Designing a minibinder for a Bacillota thioredoxin family protein

The target is a thioredoxin family protein from Bacillota, possibly one domain of it.

Target sequence: MKEITYFYLKGCPYCRKADVLIERLIGENPHFADIPITKIEESENPEIAESYDYYYVPCLWIGQEKLHEGAPTKEQMRKALERALEE

Starting binder sequence: GEQQQIERIFEAFAEIMSKKGYAILKERWKESGTTDAEEVIEIFVEFWRERGDPETAEAVYEFFKEVLEQD

Computed backbone of the complex, before any changes:
């Protein structure tokens, strides 16, 4: 399985929604809980955030492959988690 | 007034945008010359549409319309 890099901002309502959706999806499929997710707060890590090509949060990546950028839906978060489980 | 509404739009947007995105949209606003808050929202919505994310564009439009209606 692959590691997800997750960029967010404190106070972002869409990031809070993504967190809730991911937690819900883990409850539906416990294999999602095995996925390592590295959360990076952009304002605390501006140099790291600048090296990735995104403009909106939440933003999810596997390496340099962008999985998601912006306001999330449950299906978008599910697809990102499924992508991380692929070998 | 209109400028205060535009300031509230940018404040709300700062919660969901990277620094790069914020700077680009601020530049587009300056280039447009508009003082109409709804036109500013359309500039932001169009940016997401240009990036191929119409679902996010719609959600952002609804979010910012609510921001303007609260005050």
């Amino acid at each position: 399985m692959k590691e997800i890099t997750y960029f967010y901002l404190k106070g972002c309502p869409y990031c809070r929604k993504a967190d809730v959706l991911i937690e819900r999806l883990i409850g539906e499929n416990p294999h999602f809980a095995d996925i390592p997710i590295t959360k990076i707060e952009e304002s605390e890590n501006p140099e790291i955030a600048e090296s990735y090509d995104y403009y909106y949060v939440p933003c999810l990546w596997i390496g340099q492959e962008k999985l998601h950028e912006g306001a999330p839906t449950k299906e978008q978060m599910r697809k990102a988690l499924e992508r991380a489980l692929e070998e | 007034g209109e400028q205060q509404q535009i300031e509230r739009i940018f404040e709300a947007f700062a919660e969901i945008m990277s620094k790069k995105g914020y700077a680009i949209l601020k530049e587009r606003w300056k280039e447009s010359g508009t003082t109409d808050a709804e036109e500013v929202i359309e500039i932001f919505v169009e940016f997401w549409r240009e990036r191929g994310d119409p679902e996010t564009a719609e959600a952002v439009y609804e979010f910012f319309k609510e921001v303007l209606e609260q005050d």

All structures and outcomes here are predictions from models, and none has been checked by experiment.

Q: What do Glu15Lys, Trp48Ile, Arg51Lys and Val60Thr do to the starting binder?

A: Predicted affinity rises sharply, and this becomes the working design. The starting binder has no reliable placement on the target. Now Lys15 in helix 1 rests against target Gly11, Ile48 and Lys51 in helix 3 meet target Tyr56 and Tyr55 respectively, and Thr60 in helix 4 hydrogen-bonds to target Tyr14. Threonine adds a hydroxyl that valine lacks, though no single mutation can take the credit.

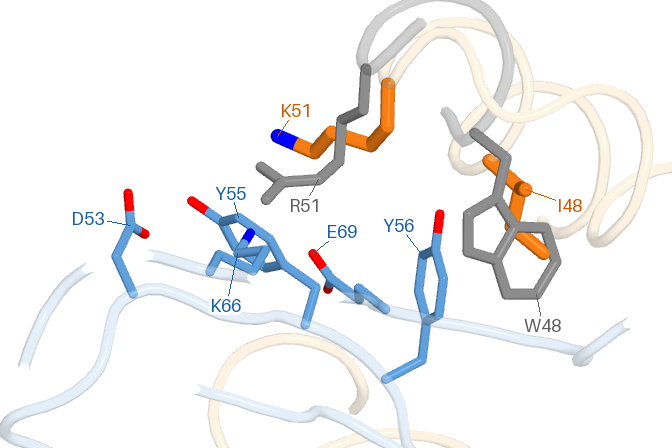
Arg51Lys and Trp48Ile beside target Tyr55 and Tyr56, with old side chains gray, new ones orange and target residues blue. Throughout, dashed lines are the polar contacts of just the one model drawn; a bond that most other predictions lack is treated as absent in the text.

Q: How does the working design respond to Ser18Glu, Lys19His, Gly21Met and Glu55Leu?

A: The variant ranks far lower and cannot be placed reliably. Ser18, in the binder's first loop, had hydrogen-bonded to the backbone of target Tyr54 and Tyr55, while Lys19 formed a salt bridge with target Glu50. Glutamate may be too long for serine's niche, and mostly neutral histidine is a poor replacement for lysine's charge.

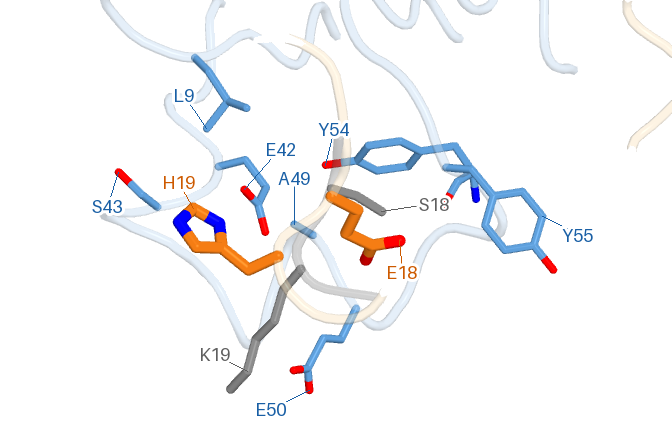
Ser18Glu and Lys19His near target Glu42, Glu50, Tyr54 and Tyr55.

Q: What follows from Ile16Phe, Ser18Lys, Lys19Arg and Ala59Arg?

A: Predicted affinity falls steeply, leaving no dependable complex. Ile16 and Ala59 had both lain against target Tyr14, with Ile16 also pairing backbones with target Val57. All four replacements are larger, so crowding is a plausible cause.

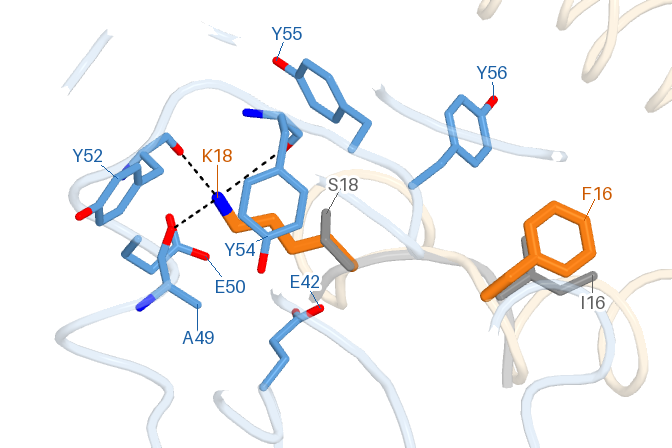
Ser18Lys and Ile16Phe with target Tyr54, Tyr55 and Tyr56.

Q: How do Lys15Gln, Phe47Val and Ile48Arg fare?

A: This binder is predicted to bind much worse, and its position becomes uncertain. The original residues touched target Gly11, Tyr55 and Tyr56, respectively. Shrinking Phe47 and putting a charge at position 48 probably spoil the nonpolar surface that helix 3 offers those tyrosines.

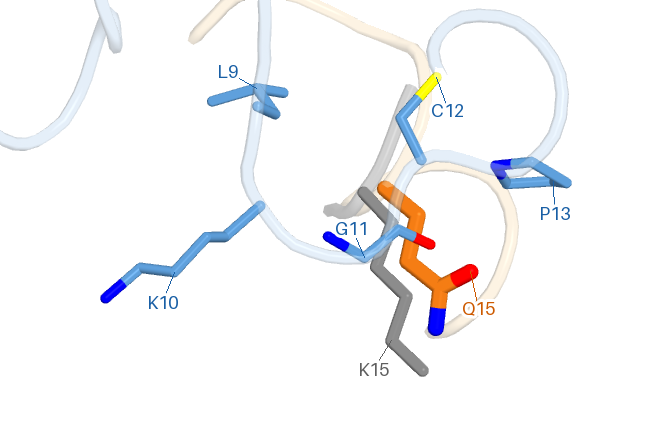
Lys15Gln beside target Gly11, Cys12 and Pro13.

Q: What about Ile16Gln, Lys20Phe, Phe47Met and Thr60Glu?

A: They rank far lower, with no well-defined binding mode. Phenylalanine cannot reproduce the salt bridge from Lys20 to target Asp53. Glutamine and glutamate also make the residues next to target Tyr14 more polar, which may suit its ring poorly.

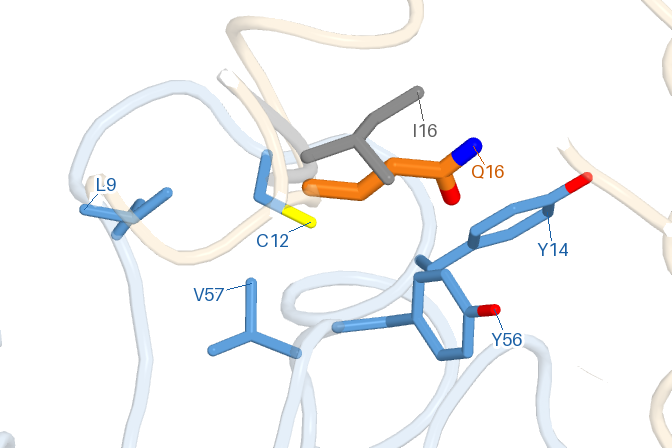
Ile16Gln near target Tyr14, Tyr56 and Val57.

Q: What is the effect of Lys19Arg with Thr56Phe?

A: Predicted affinity falls. Arg19 keeps a backbone hydrogen bond to target Glu42 but trades the salt bridge with target Glu50 for contact with target Pro46. In helix 4, Phe56 reaches target Tyr14 and Gly70, yet gives up threonine's hydrogen bond to the backbone of target Ala71, and Ala59 loses touch with target Tyr14. The extra packing apparently does not repay these losses.

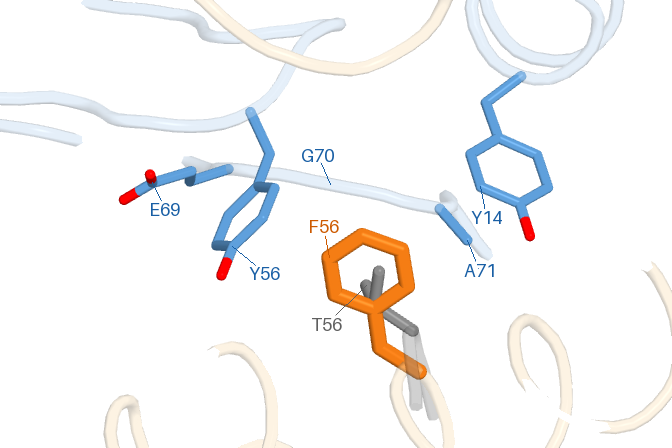
Thr56Phe among target Tyr14, Tyr56, Gly70 and Ala71.

Q: Where does a step with Ser18Gln and Asp53Phe lead?

A: It leads to much worse predicted binding and no trustworthy placement. Both binder loop residues had made hydrogen bonds, Ser18 to the target backbone and Asp53 to target Tyr56. Glutamine may overshoot serine's short reach, and phenylalanine has no polar group to offer.

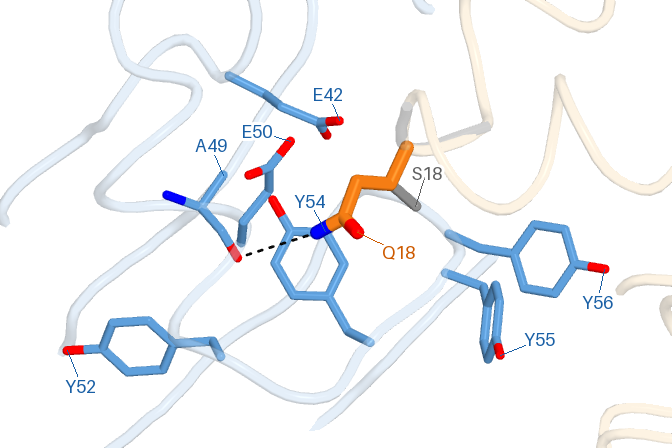
Ser18Gln near target Glu42, Tyr54 and Tyr55.

Q: How do Ile16Val and Gly52Val compare with the working design?

A: The pair ranks higher and is carried forward. Val16 preserves the contact with target Tyr14 and the backbone pairing with target Val57, and also meets target Tyr56. Gly52 in helix 3 had no lasting contact, whereas Val52 lies against target Tyr56 and Glu69. Thr60 now hydrogen-bonds to that tyrosine in place of binder Asp53. Compact nonpolar groups seem to fit well around the ring, although either valine could be responsible.

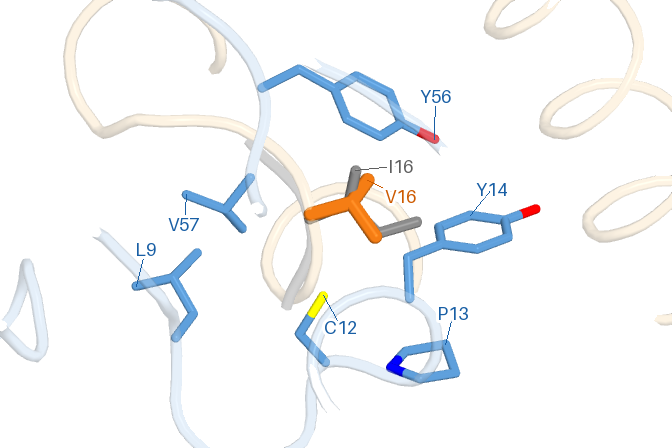
Ile16Val with target Tyr14, Tyr56 and Val57.

Q: What happens with Ile48Met, Lys51Phe and Thr56Trp?

A: Predicted affinity falls a long way. Met48 and Phe51 keep their tyrosine partners, but Trp56 lies along target Lys66 through Glu69, abandoning threonine's packing with target Tyr56 and Gly70 and its hydrogen bond to target Ala71. The indole may be too large for threonine's site.

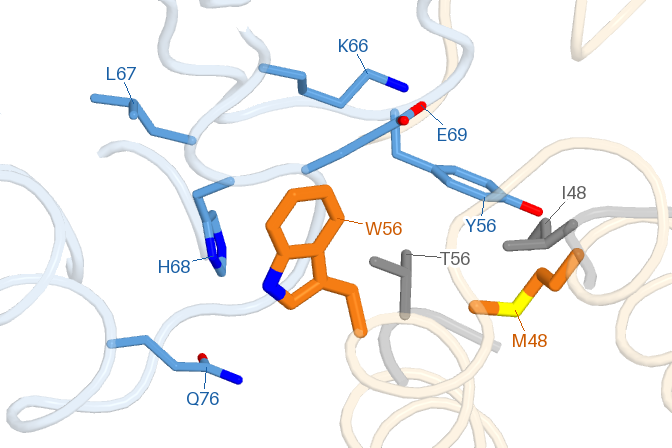
Thr56Trp and Ile48Met near target Tyr56, His68 and Glu69, with the old binder laid onto the new pose.

Q: What do Glu11Arg, Lys20Arg and Ile24Val bring?

A: The ranking is essentially unchanged, so they are not kept. In helix 2, Arg20 retains the salt bridge to target Asp53 and adds one to target Glu50, while the shorter Val24 loses contact with target Tyr55. These effects may cancel. Position 11 stays off the interface.

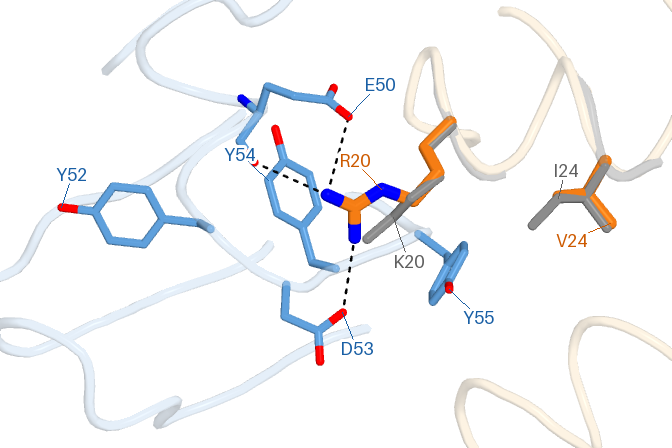
Lys20Arg and Ile24Val beside target Glu50, Asp53 and Tyr55.

Q: How does the binder do with Glu55Leu and Tyr61Lys?

A: Predicted affinity holds about level, and the working design stays. Glu55 only grazed target Gln76, and neither replacement makes a lasting contact, which fits a minor role for these helix 4 positions.

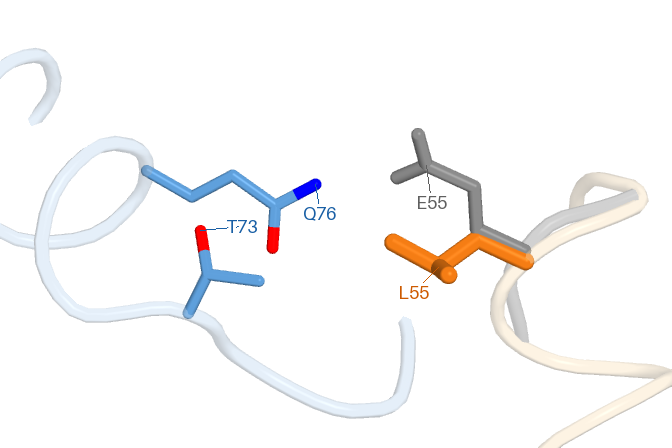
Glu55Leu near target Thr73 and Gln76.

Q: What results from Lys15Ile, Ile48Phe, Lys51Arg and Glu55Met?

A: The design ranks much lower. Position 15 shifts from target Gly11 to Pro13, while the other three keep their partners. Elsewhere, Val16 parts from target Tyr56, Met17 from target Tyr55, and Lys20 loses its salt bridge to target Asp53. The new side chains may push that stretch of the binder out of place.

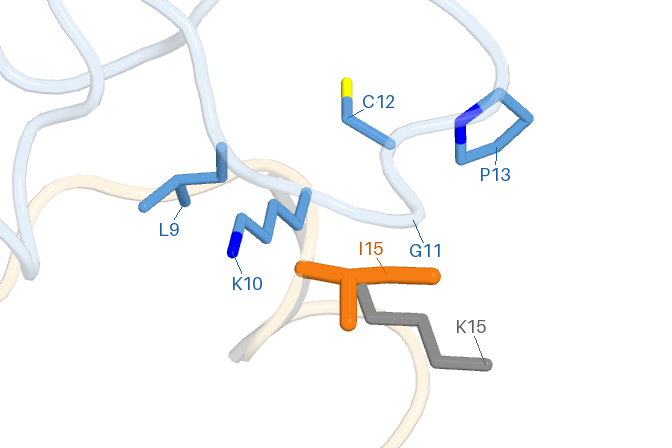
Lys15Ile alongside target Gly11 and Pro13.

Q: And Ile24Thr, Lys51Arg and Thr60Val?

A: This combination is predicted to bind far worse. Arg51 gains salt bridges to target Asp53 and Glu69, but approaches the like-charged target Lys66 and may compete with Lys20, whose own bridge disappears. Val60 cannot keep threonine's hydrogen bond to target Tyr56, Thr24 hardly reaches target Tyr55, and Thr56 loses its bond to target Ala71. New salt bridges have to be weighed against what is lost around them.

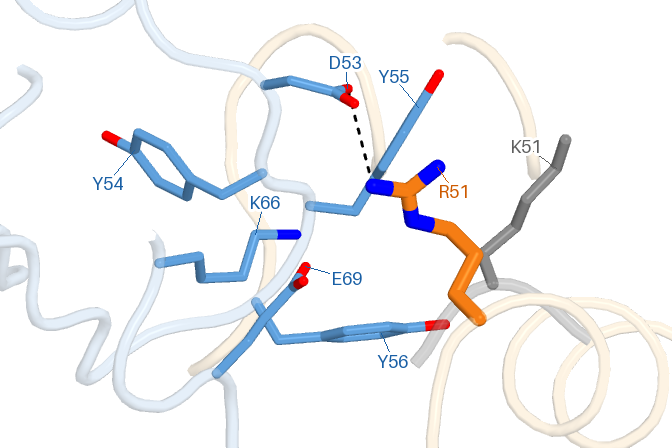
Lys51Arg among target Asp53, Tyr55, Lys66 and Glu69.

Q: What comes of Glu2Ser, Phe13Leu and Lys20Arg?

A: Predicted affinity rises greatly, and all three join the working design. Arg20 keeps lysine's contacts with target Asp53 and Tyr55 and adds a hydrogen bond to the backbone of target Tyr54, as its broad guanidinium group allows. However, the same mutation brought no net gain alongside Glu11Arg and Ile24Val, so it cannot be credited alone. Positions 2 and 13 have no persistent target contact before or after, leaving any contribution from them unexplained.

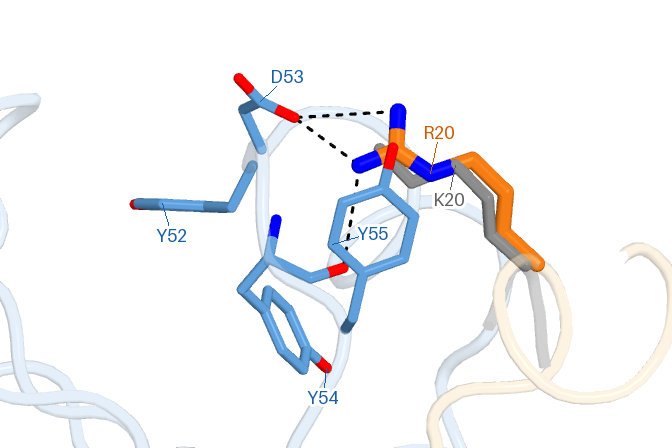
Lys20Arg with target Asp53, Tyr54 and Tyr55.

Q: How does a step with Met17Trp, Ser18Asn, Phe47Leu and Thr60Arg turn out?

A: It ranks far lower and yields no convincing complex. Met17, Ser18 and Phe47 had all touched target Tyr55, and Thr60 had hydrogen-bonded to target Tyr56. Three of the replacements are bulkier and may not fit around these rings.

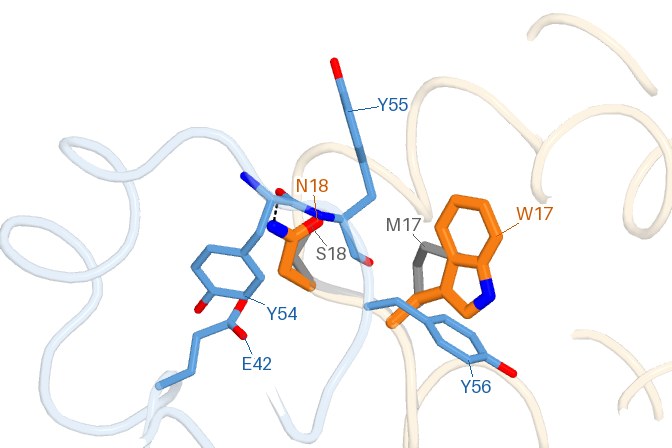
Ser18Asn and Met17Trp near target Tyr54, Tyr55 and Tyr56.

Q: What is the outcome of Ala23Glu, Leu25Met, Asp53Ser and Val67Ala?

A: The binder is predicted to bind about as well as before, and the mutations are left out. Binder Asp53 by now only brushes target Glu69, so serine probably forfeits little. The other three positions do not engage the target in either form.

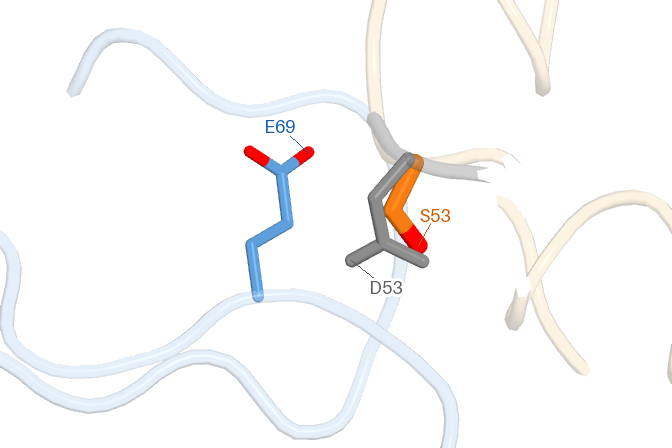
Binder Asp53Ser near target Glu69.

Q: Where do Lys15Leu, Met17Arg, Arg20Gly and Ile24Leu leave the design?

A: Predicted affinity falls heavily, and the binder's placement becomes unclear. Glycine removes the side chain that engaged target Asp53, Tyr54 and Tyr55, while Arg17 brings a charge where methionine lay against target Tyr55 and Tyr56. Either could contribute.

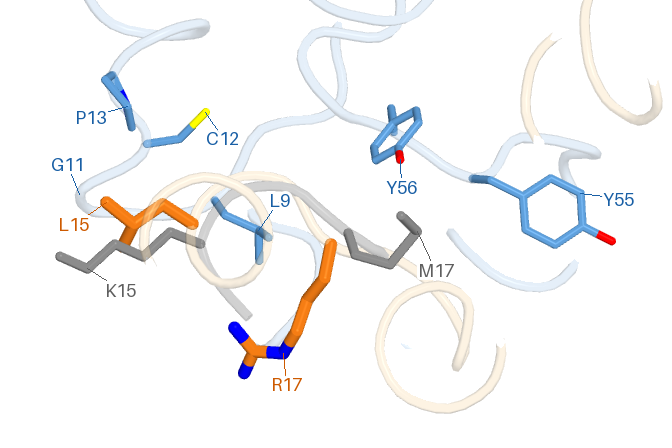
Lys15Leu and Met17Arg with target Gly11, Tyr55 and Tyr56.

Q: How do Met17Phe, Ser18Ala and Phe63Val perform?

A: They rank much lower. Phe17 keeps methionine's partners, and Ala18 still pairs backbones with target Tyr55, but the hydroxyl's bonds to the backbone of target Tyr54 and Tyr55 are gone. Val63 also loses phenylalanine's contact with target Pro13. Small size alone may be insufficient at position 18, though this step does not isolate it.

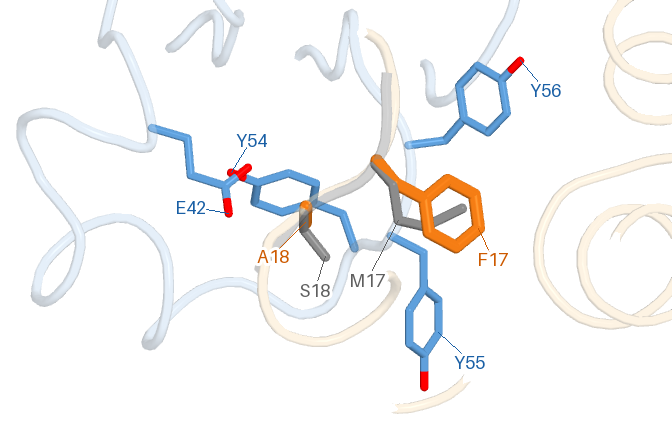
Ser18Ala and Met17Phe beside target Tyr54, Tyr55 and Tyr56.

The best design overall carries Glu2Ser, Phe13Leu, Glu15Lys, Ile16Val, Lys20Arg, Trp48Ile, Arg51Lys, Gly52Val and Val60Thr. It ranks far higher than the start and has a confidently predicted interface.

Final sequence: GSQQQIERIFEALAKVMSKRGYAILKERWKESGTTDAEEVIEIFVEFIREKVDPETAEATYEFFKEVLEQD

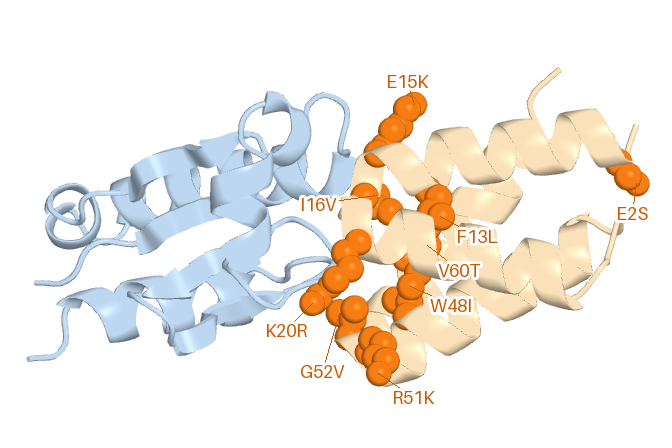
The final complex, with the target pale blue, the binder pale orange and side chains that differ from the start as orange spheres.

The predictions favor a binder that surrounds target Tyr55 and Tyr56 with mostly nonpolar side chains: Met17 and Phe47, together with compact, branched Val16, Ile48 and Val52. Small Ala59 meets target Tyr14, aromatic Phe63 covers target Pro13, and Lys15 rests by target Gly11. Short hydroxyl side chains supply hydrogen bonds, from Ser18 to the backbone of target Tyr54 and Tyr55, from Thr56 to that of target Ala71, and from Thr60 to target Tyr56. The backbones of Val16, Ser18 and Lys19 add bonds to target Val57, Tyr55 and Glu42. The favored charge pattern is a positive residue at position 20 facing target Asp53, with lysine at 51 lying along target Tyr55.

Because the mutations come in groups, preferences at single positions remain inferences. With that caution, the predictions argue against replacing Ser18, Thr56 or Thr60, enlarging positions 16 or 48, removing the charge at 20, or restoring arginine at 51.